An arginine projects from a loop of the target, and in the modelled complex, acidic side chains from both chains of an antibody gather around it. The target is a FeoA-like domain-containing protein from Bacillota, a member of a family associated with ferrous iron transport. The binder is an antibody Fv. Every structure and binding outcome described here is computed, not measured.

The target sequence: MKASEMREGQRAIIQHIEMSKTDKKRLFYLGIYEGGVLTMLQKAPMKDPILYFAQGNQLILRKKDAQNIQVEVI

The starting design: VH: QVQLQESGPGLVKPSETLSLTCTVSGFSINFYLVHWVRQAPGKGLEWLGVIWNKGITSYNTPFTSRLTISVDTSKNQFSLKLSSVTAADTAVYYCARADETYFDHWGQGTLVTVSS VL: EIVLTQSPDFQSVTPKEKVTITCRASQDVSDELHWYQQKPDQSPKLLIKHATTLESGIPSRFSGSGSGTDFTLTINSLEAEDAATYYCQQSFFLSATFGQGTKLEIK

Structure prediction before any mutation:
Amino acid sequence: MKASEMREGQRAIIQHIEMSKTDKKRLFYLGIYEGGVLTMLQKAPMKDPILYFAQGNQLILRKKDAQNIQVEVI
Amino acid sequence: QVQLQESGPGLVKPSETLSLTCTVSGFSINFYLVHWVRQAPGKGLEWLGVIWNKGITSYNTPFTSRLTISVDTSKNQFSLKLSSVTAADTAVYYCARADETYFDHWGQGTLVTVSS
Amino acid sequence: EIVLTQSPDFQSVTPKEKVTITCRASQDVSDELHWYQQKPDQSPKLLIKHATTLESGIPSRFSGSGSGTDFTLTINSLEAEDAATYYCQQSFFLSATFGQGTKLEIK
């Protein structure tokens, strides 16, 4: 499933990140990488953007970017 | 009409807590997030933070230890508290409505001066 | 942290001229860059969202371009009422940040 499809409180293992090298590197420094754990915290009321948590960091992704992260819910 | 209105004391003493409210009307707080932004005199805009609809907060890194944002949905009010203030916290404080991640409506702003 | 650097800091301009303001991001922000106008003693006003999309009610003389790290706000035929400070804002990742501002004055 895509990270954009996670429900509030779900935890998942990141399977694949379909983004540029630069974006992958930024995500890596924030604890988001293939094999890492991603938690979906909340969506904005109109379902974009989406708040996630990984490795002690919050991050805010647009829905279009979260669609590029493949996950497997734990 | 979408309106946001900041209010609070205009003068705060150093080391004390700055406390502001933002009262909103003309839209449902169930459909939009409201952020806090400030602007020191003669300086640019600085994002402070946001409260998400179910109470999680996201704060700009320099403020994580001093900033508290909350909401009272029954009053359509957002609150900002900034502890341990110094003269560097003197600024005009805005609340702003976000559509996605850009700010399409802003309050008038309220000046807070930190002075002995 | 993503730093936004605007150029120029200040520009004195003549009405009817084309004005170009740039914003450079320290990292790729895709199209997540927005432009605001702030007149003296007023709140910021949204002009352009997602790098290129004109906000409803904003005059068509304003336009935005760019993606990634280099962005431009253009005023095709400056009017006196366009004297203001202009800010770019990124919204890609973590938190919003703003450029330092570009002040336009009328000659």

Antibody residues carry the prefix HC (heavy chain) or LC (light chain) and are numbered sequentially along each chain. Residues without a prefix, like that arginine, R62, belong to the target. Each mutant is built on the current lead and compared with it, beginning with the starting design.

Does binding rise after HC W52I and HC I56Q? No, it is predicted to fall steeply. In CDR-H2, HC W52 lies against Q42, K43, A44, P49, L51 and I60, while HC I56 covers L41, Q42 and L51. The mutant cannot be placed reliably, so its contacts are unknown. Shrinking one side chain and making the other polar probably leaves this largely hydrophobic patch poorly covered, though their effects cannot be separated.

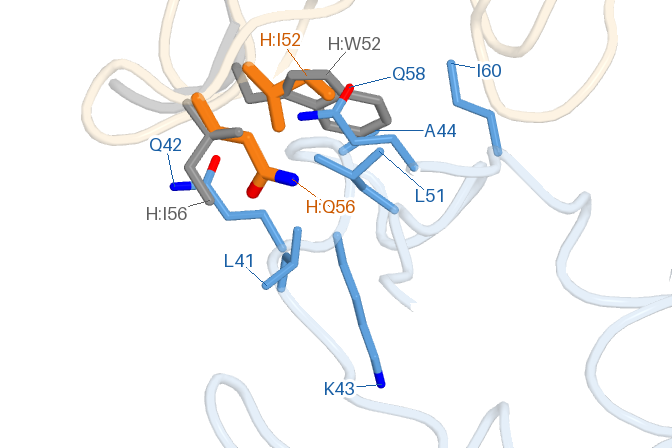
HC W52I and HC I56Q are laid onto the earlier pose near Q42, L51 and I60, with old side chains gray, new ones orange and target residues blue. These views use one predicted model apiece and draw its polar contacts as dashes; the text counts only contacts that most of the models share.

Does LC L94M raise, lower or preserve binding? It preserves predicted binding, and the lead is unchanged. Leucine and methionine at this CDR-L3 position both rest on the helix residue L30, which seems content with either hydrophobic partner.

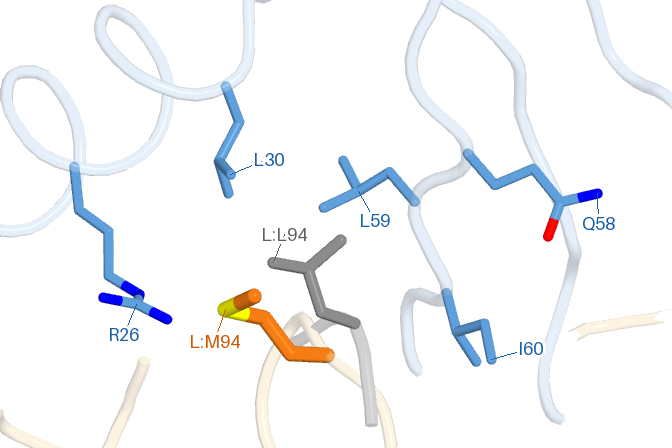
LC L94M is shown with R26, L30 and L59.

Would HC S58Y be a gain or a loss? A predicted loss. HC S58 hydrogen bonds to Q58, and with tyrosine there is no dependable model of the complex. The ring may be too bulky, or may hold its hydroxyl too far out to make the same bond.

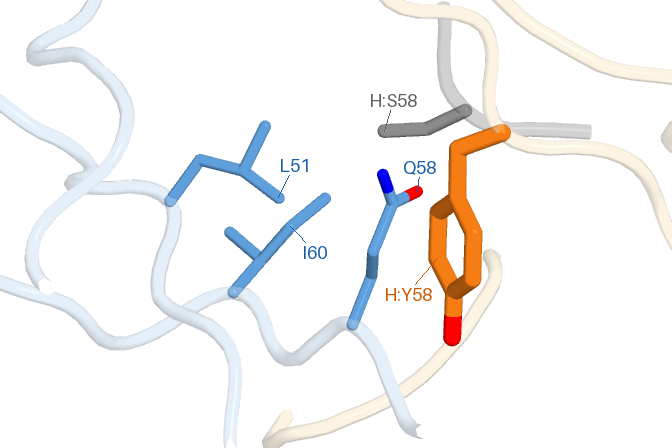
HC S58Y appears beside L51, Q58 and I60.

Might the HC N53P mutant bind more poorly? No, it is expected to bind better, and it becomes the current lead. Both side chains contact P45, and a hydrogen bond from LC Q27 to R26 is lost elsewhere, so the contacts do not explain the gain. Proline may stiffen CDR-H2 in a shape that suits the target.

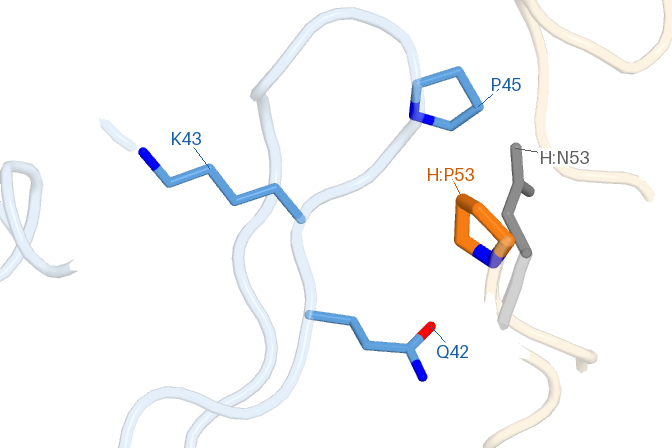
HC N53P is drawn with Q42, K43 and P45.

Does HC E100F impair binding? Yes, predicted binding suffers. In CDR-H3, HC E100 forms a salt bridge with R62 but also sits near the negatively charged D48. Phenylalanine touches both and carries no charge. The salt bridge appears to be worth more than relief from the repulsion.

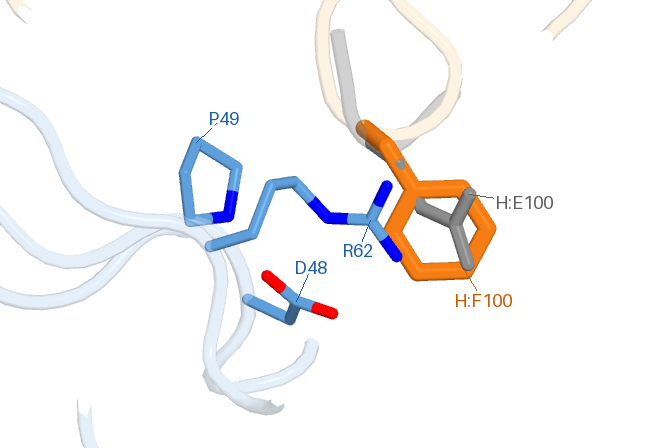
HC E100F sits among D48, P49 and R62.

Does binding rise with HC F31D and HC W52F together? No, the prediction is a large drop. In the lead, HC F31 leans on M46 and HC W52 spans the patch around L51. The mutant has no trustworthy pose. A smaller ring may fill that patch poorly, but this pair alone cannot show which mutation is responsible.

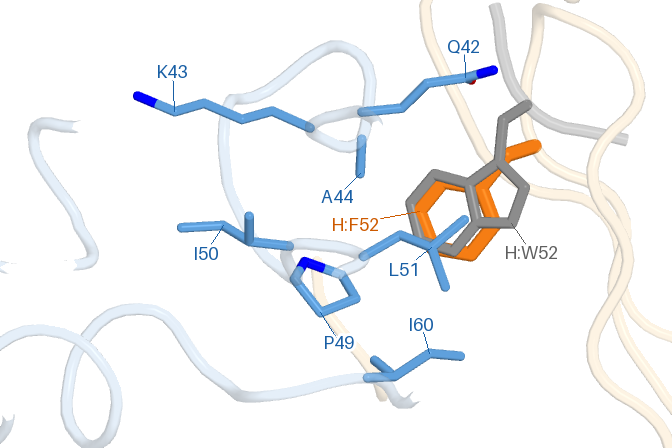
HC W52F is shown against Q42, A44, P49, L51 and I60.

Does LC F92H raise, lower or preserve binding? It raises computed binding and is carried forward. In the lead, this CDR-L3 phenylalanine rests against R26. Histidine hydrogen bonds to D23 and makes a backbone hydrogen bond with R26, plausibly a good match for this charged stretch. Elsewhere, LC Q27 regains its bond to R26, and LC F93 reaches D65 but gives up a backbone bond with I60. The salt bridge from LC D31 to K64 also goes.

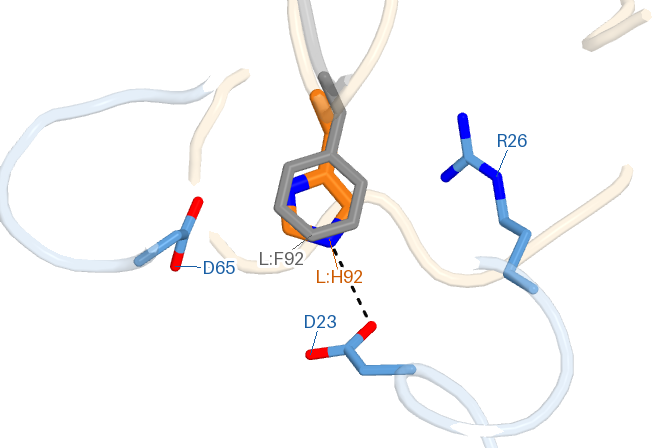
LC F92H appears with D23, R26 and D65.

Would combining HC W52F, HC P53N and HC E100D be a gain or a loss? A heavy predicted loss, with no reliable pose to inspect. The mutant shrinks the ring over L51 and I60, removes the proline that helped beside P45, and shortens the acid that reaches R62. All could contribute, although both mutants carrying HC W52F have now fared badly.

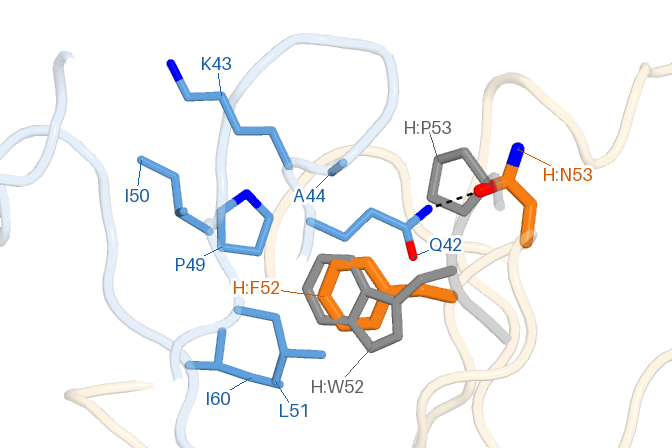
HC W52F and HC P53N are drawn near Q42, K43, A44 and L51.

Might a mutant with HC G55I, LC Q27L and LC S95R bind more poorly? Yes, poorer binding is expected. LC L27 cannot make glutamine's hydrogen bond and only grazes R26. HC I55 brushes Q42 as lightly as glycine does, and LC R95 finds no stable partner where serine skims I60. LC F93 recovers its backbone bond with I60. The loosened hold on R26 is a possible cause, but it is not isolated.

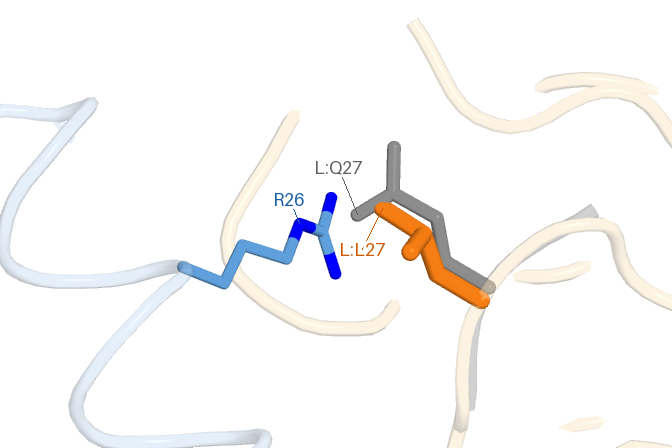
LC Q27L is shown next to R26.

Does HC Y32F impair binding? No, modelled binding stays about level, and the lead keeps its tyrosine. Either ring makes only glancing contact with P45, so the hydroxyl seems to matter little. The salt bridge from LC D31 to K64 returns without evident benefit.

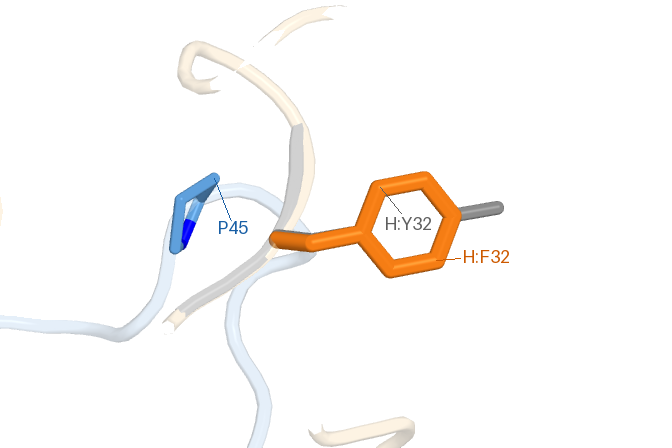
HC Y32F appears beside P45.

Does binding rise after HC L33Y, HC G55L and LC S95E? No, it falls sharply in the prediction. HC L33 fits against A44 and P45, whereas tyrosine keeps A44, hydrogen bonding to its backbone, and leaves P45. HC L55 has no lasting contact, and LC E95 stays at the fringe of I60. Despite new contacts elsewhere, HC W52 loses Q42 and K43, and HC F31 shifts from M46 to P45. The larger tyrosine may displace its neighbours, though the other mutations could share the blame.

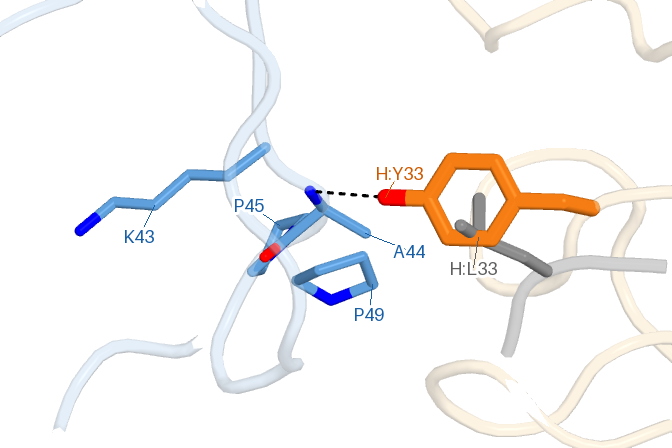
HC L33Y is drawn with K43, A44, P45 and P49.

Do HC F31D and LC Q27W raise, lower or preserve binding? They raise predicted binding, and both join the current lead. HC D31 still touches M46. LC W27 trades the hydrogen bond to R26 for contact with both K25 and R26, whose long, positive side chains generally suit an aromatic ring. LC F93 regains its backbone bond with I60, while LC D28 comes near the like charge of D23. Neither mutation can take sole credit, but the tolerance of HC D31 points to HC W52F as the likelier problem in their earlier pairing.

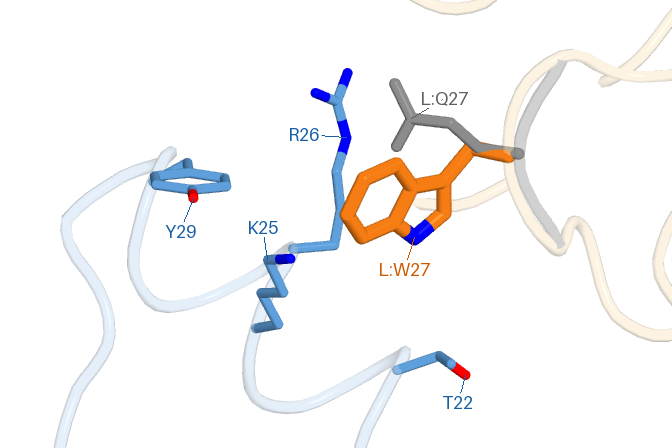
LC Q27W is shown with T22, K25, R26 and Y29.

Would HC W52M be a gain or a loss? A large computed loss. Methionine still reaches Q42, K43, A44 and L51, but misses P49 and I60, and HC S58 loses its hydrogen bond to Q58. Here the position changes alone, and the result suggests that hydrophobicity is not enough: the patch seems to need tryptophan's broad, rigid ring system.

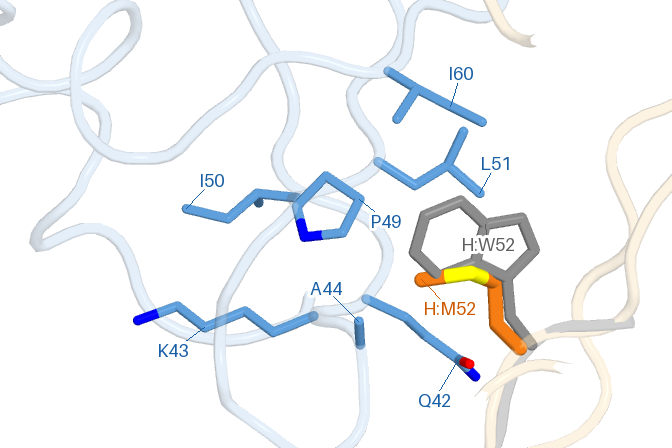
HC W52M lies near Q42, P49, L51 and I60.

Might the LC F93L mutant bind more poorly? Yes, weaker binding is predicted. LC F93 nestles among D23, R26, L27, L61 and D65, with its backbone bonded to that of I60. Leucine loses L61 and the backbone bond, although LC L94 picks up R26. The smaller side chain probably does not reach far enough to anchor the loop as well.

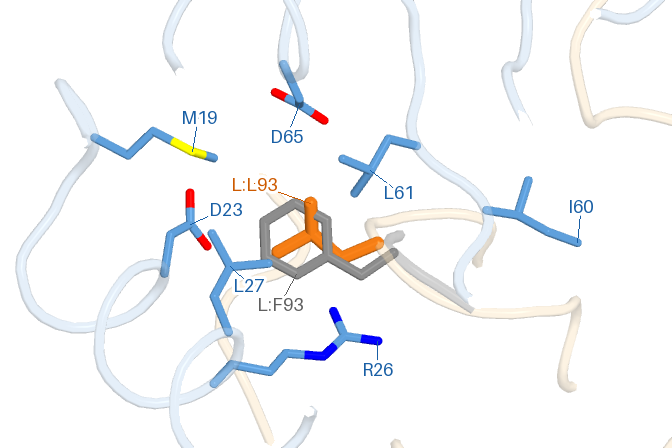
LC F93L is drawn among R26, L27, I60, L61 and D65.

Do LC W27Q, LC H92F and LC A96W impair binding? No, they improve predicted binding, and this mutant takes the lead. LC W96 reaches I60, where alanine has no steady contact. LC F92 exchanges the hydrogen bond to D23 for packing against R26 and L30, while LC Q27 leaves K25 and R26 and just brushes Y29. LC D28 moves away from D23 into a salt bridge with R26, which LC S30 also touches. HC W52 loses P49, and HC E100 keeps its salt bridge to R62 but no longer packs against it. Since the other mutations reverse changes from earlier gains, LC A96W is a tempting explanation, but it is never tested alone.

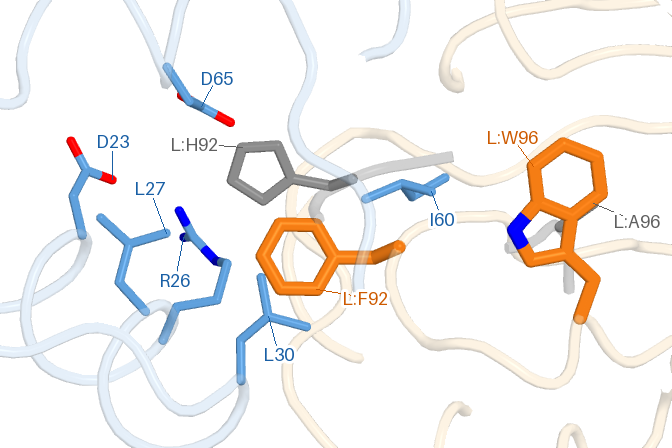
LC H92F and LC A96W appear with D23, R26, L30 and I60.

That mutant is the best of the series, with a confidently modelled interface and far better predicted binding than the start. Its net changes are HC F31D, HC N53P and LC A96W.

The final design: VH: QVQLQESGPGLVKPSETLSLTCTVSGFSINDYLVHWVRQAPGKGLEWLGVIWPKGITSYNTPFTSRLTISVDTSKNQFSLKLSSVTAADTAVYYCARADETYFDHWGQGTLVTVSS VL: EIVLTQSPDFQSVTPKEKVTITCRASQDVSDELHWYQQKPDQSPKLLIKHATTLESGIPSRFSGSGSGTDFTLTINSLEAEDAATYYCQQSFFLSWTFGQGTKLEIK

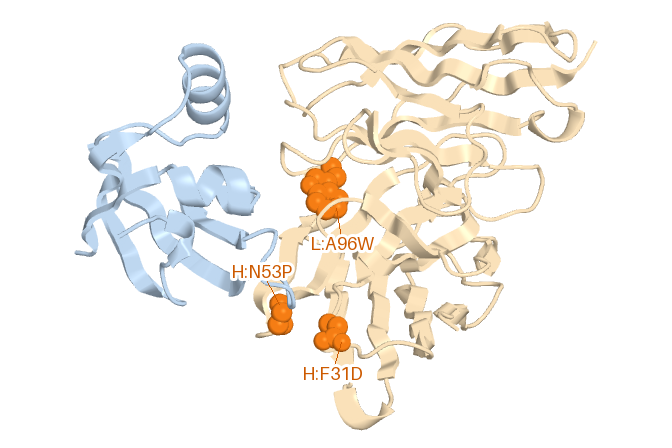
The whole final complex shows the target in pale blue, the binder in pale orange and the side chains that differ from the start as orange spheres.

What does this target want from a binder? Above all, the predictions favor tryptophan at HC 52, covering the surface around Q42, L51 and I60, with proline beside it at HC 53. The best design also keeps aliphatic side chains at HC 33 and HC 56, and a small hydrogen bonding serine at HC 58. At R62, the models favor an acidic partner at HC 100, accompanied by LC E32 and LC H50. In CDR-L3 they prefer phenylalanine to leucine at LC 93, and the top combination adds tryptophan at LC 96 against I60.

LC 27 and LC 92 accept different chemistries depending on their neighbours, so they are best chosen together, while conservative swaps at HC 32 and LC 94 make little predicted difference. The models argue against shrinking HC W52 or LC F93, putting a bulky ring at HC 58, or trading the salt bridge to R62 for hydrophobic contact.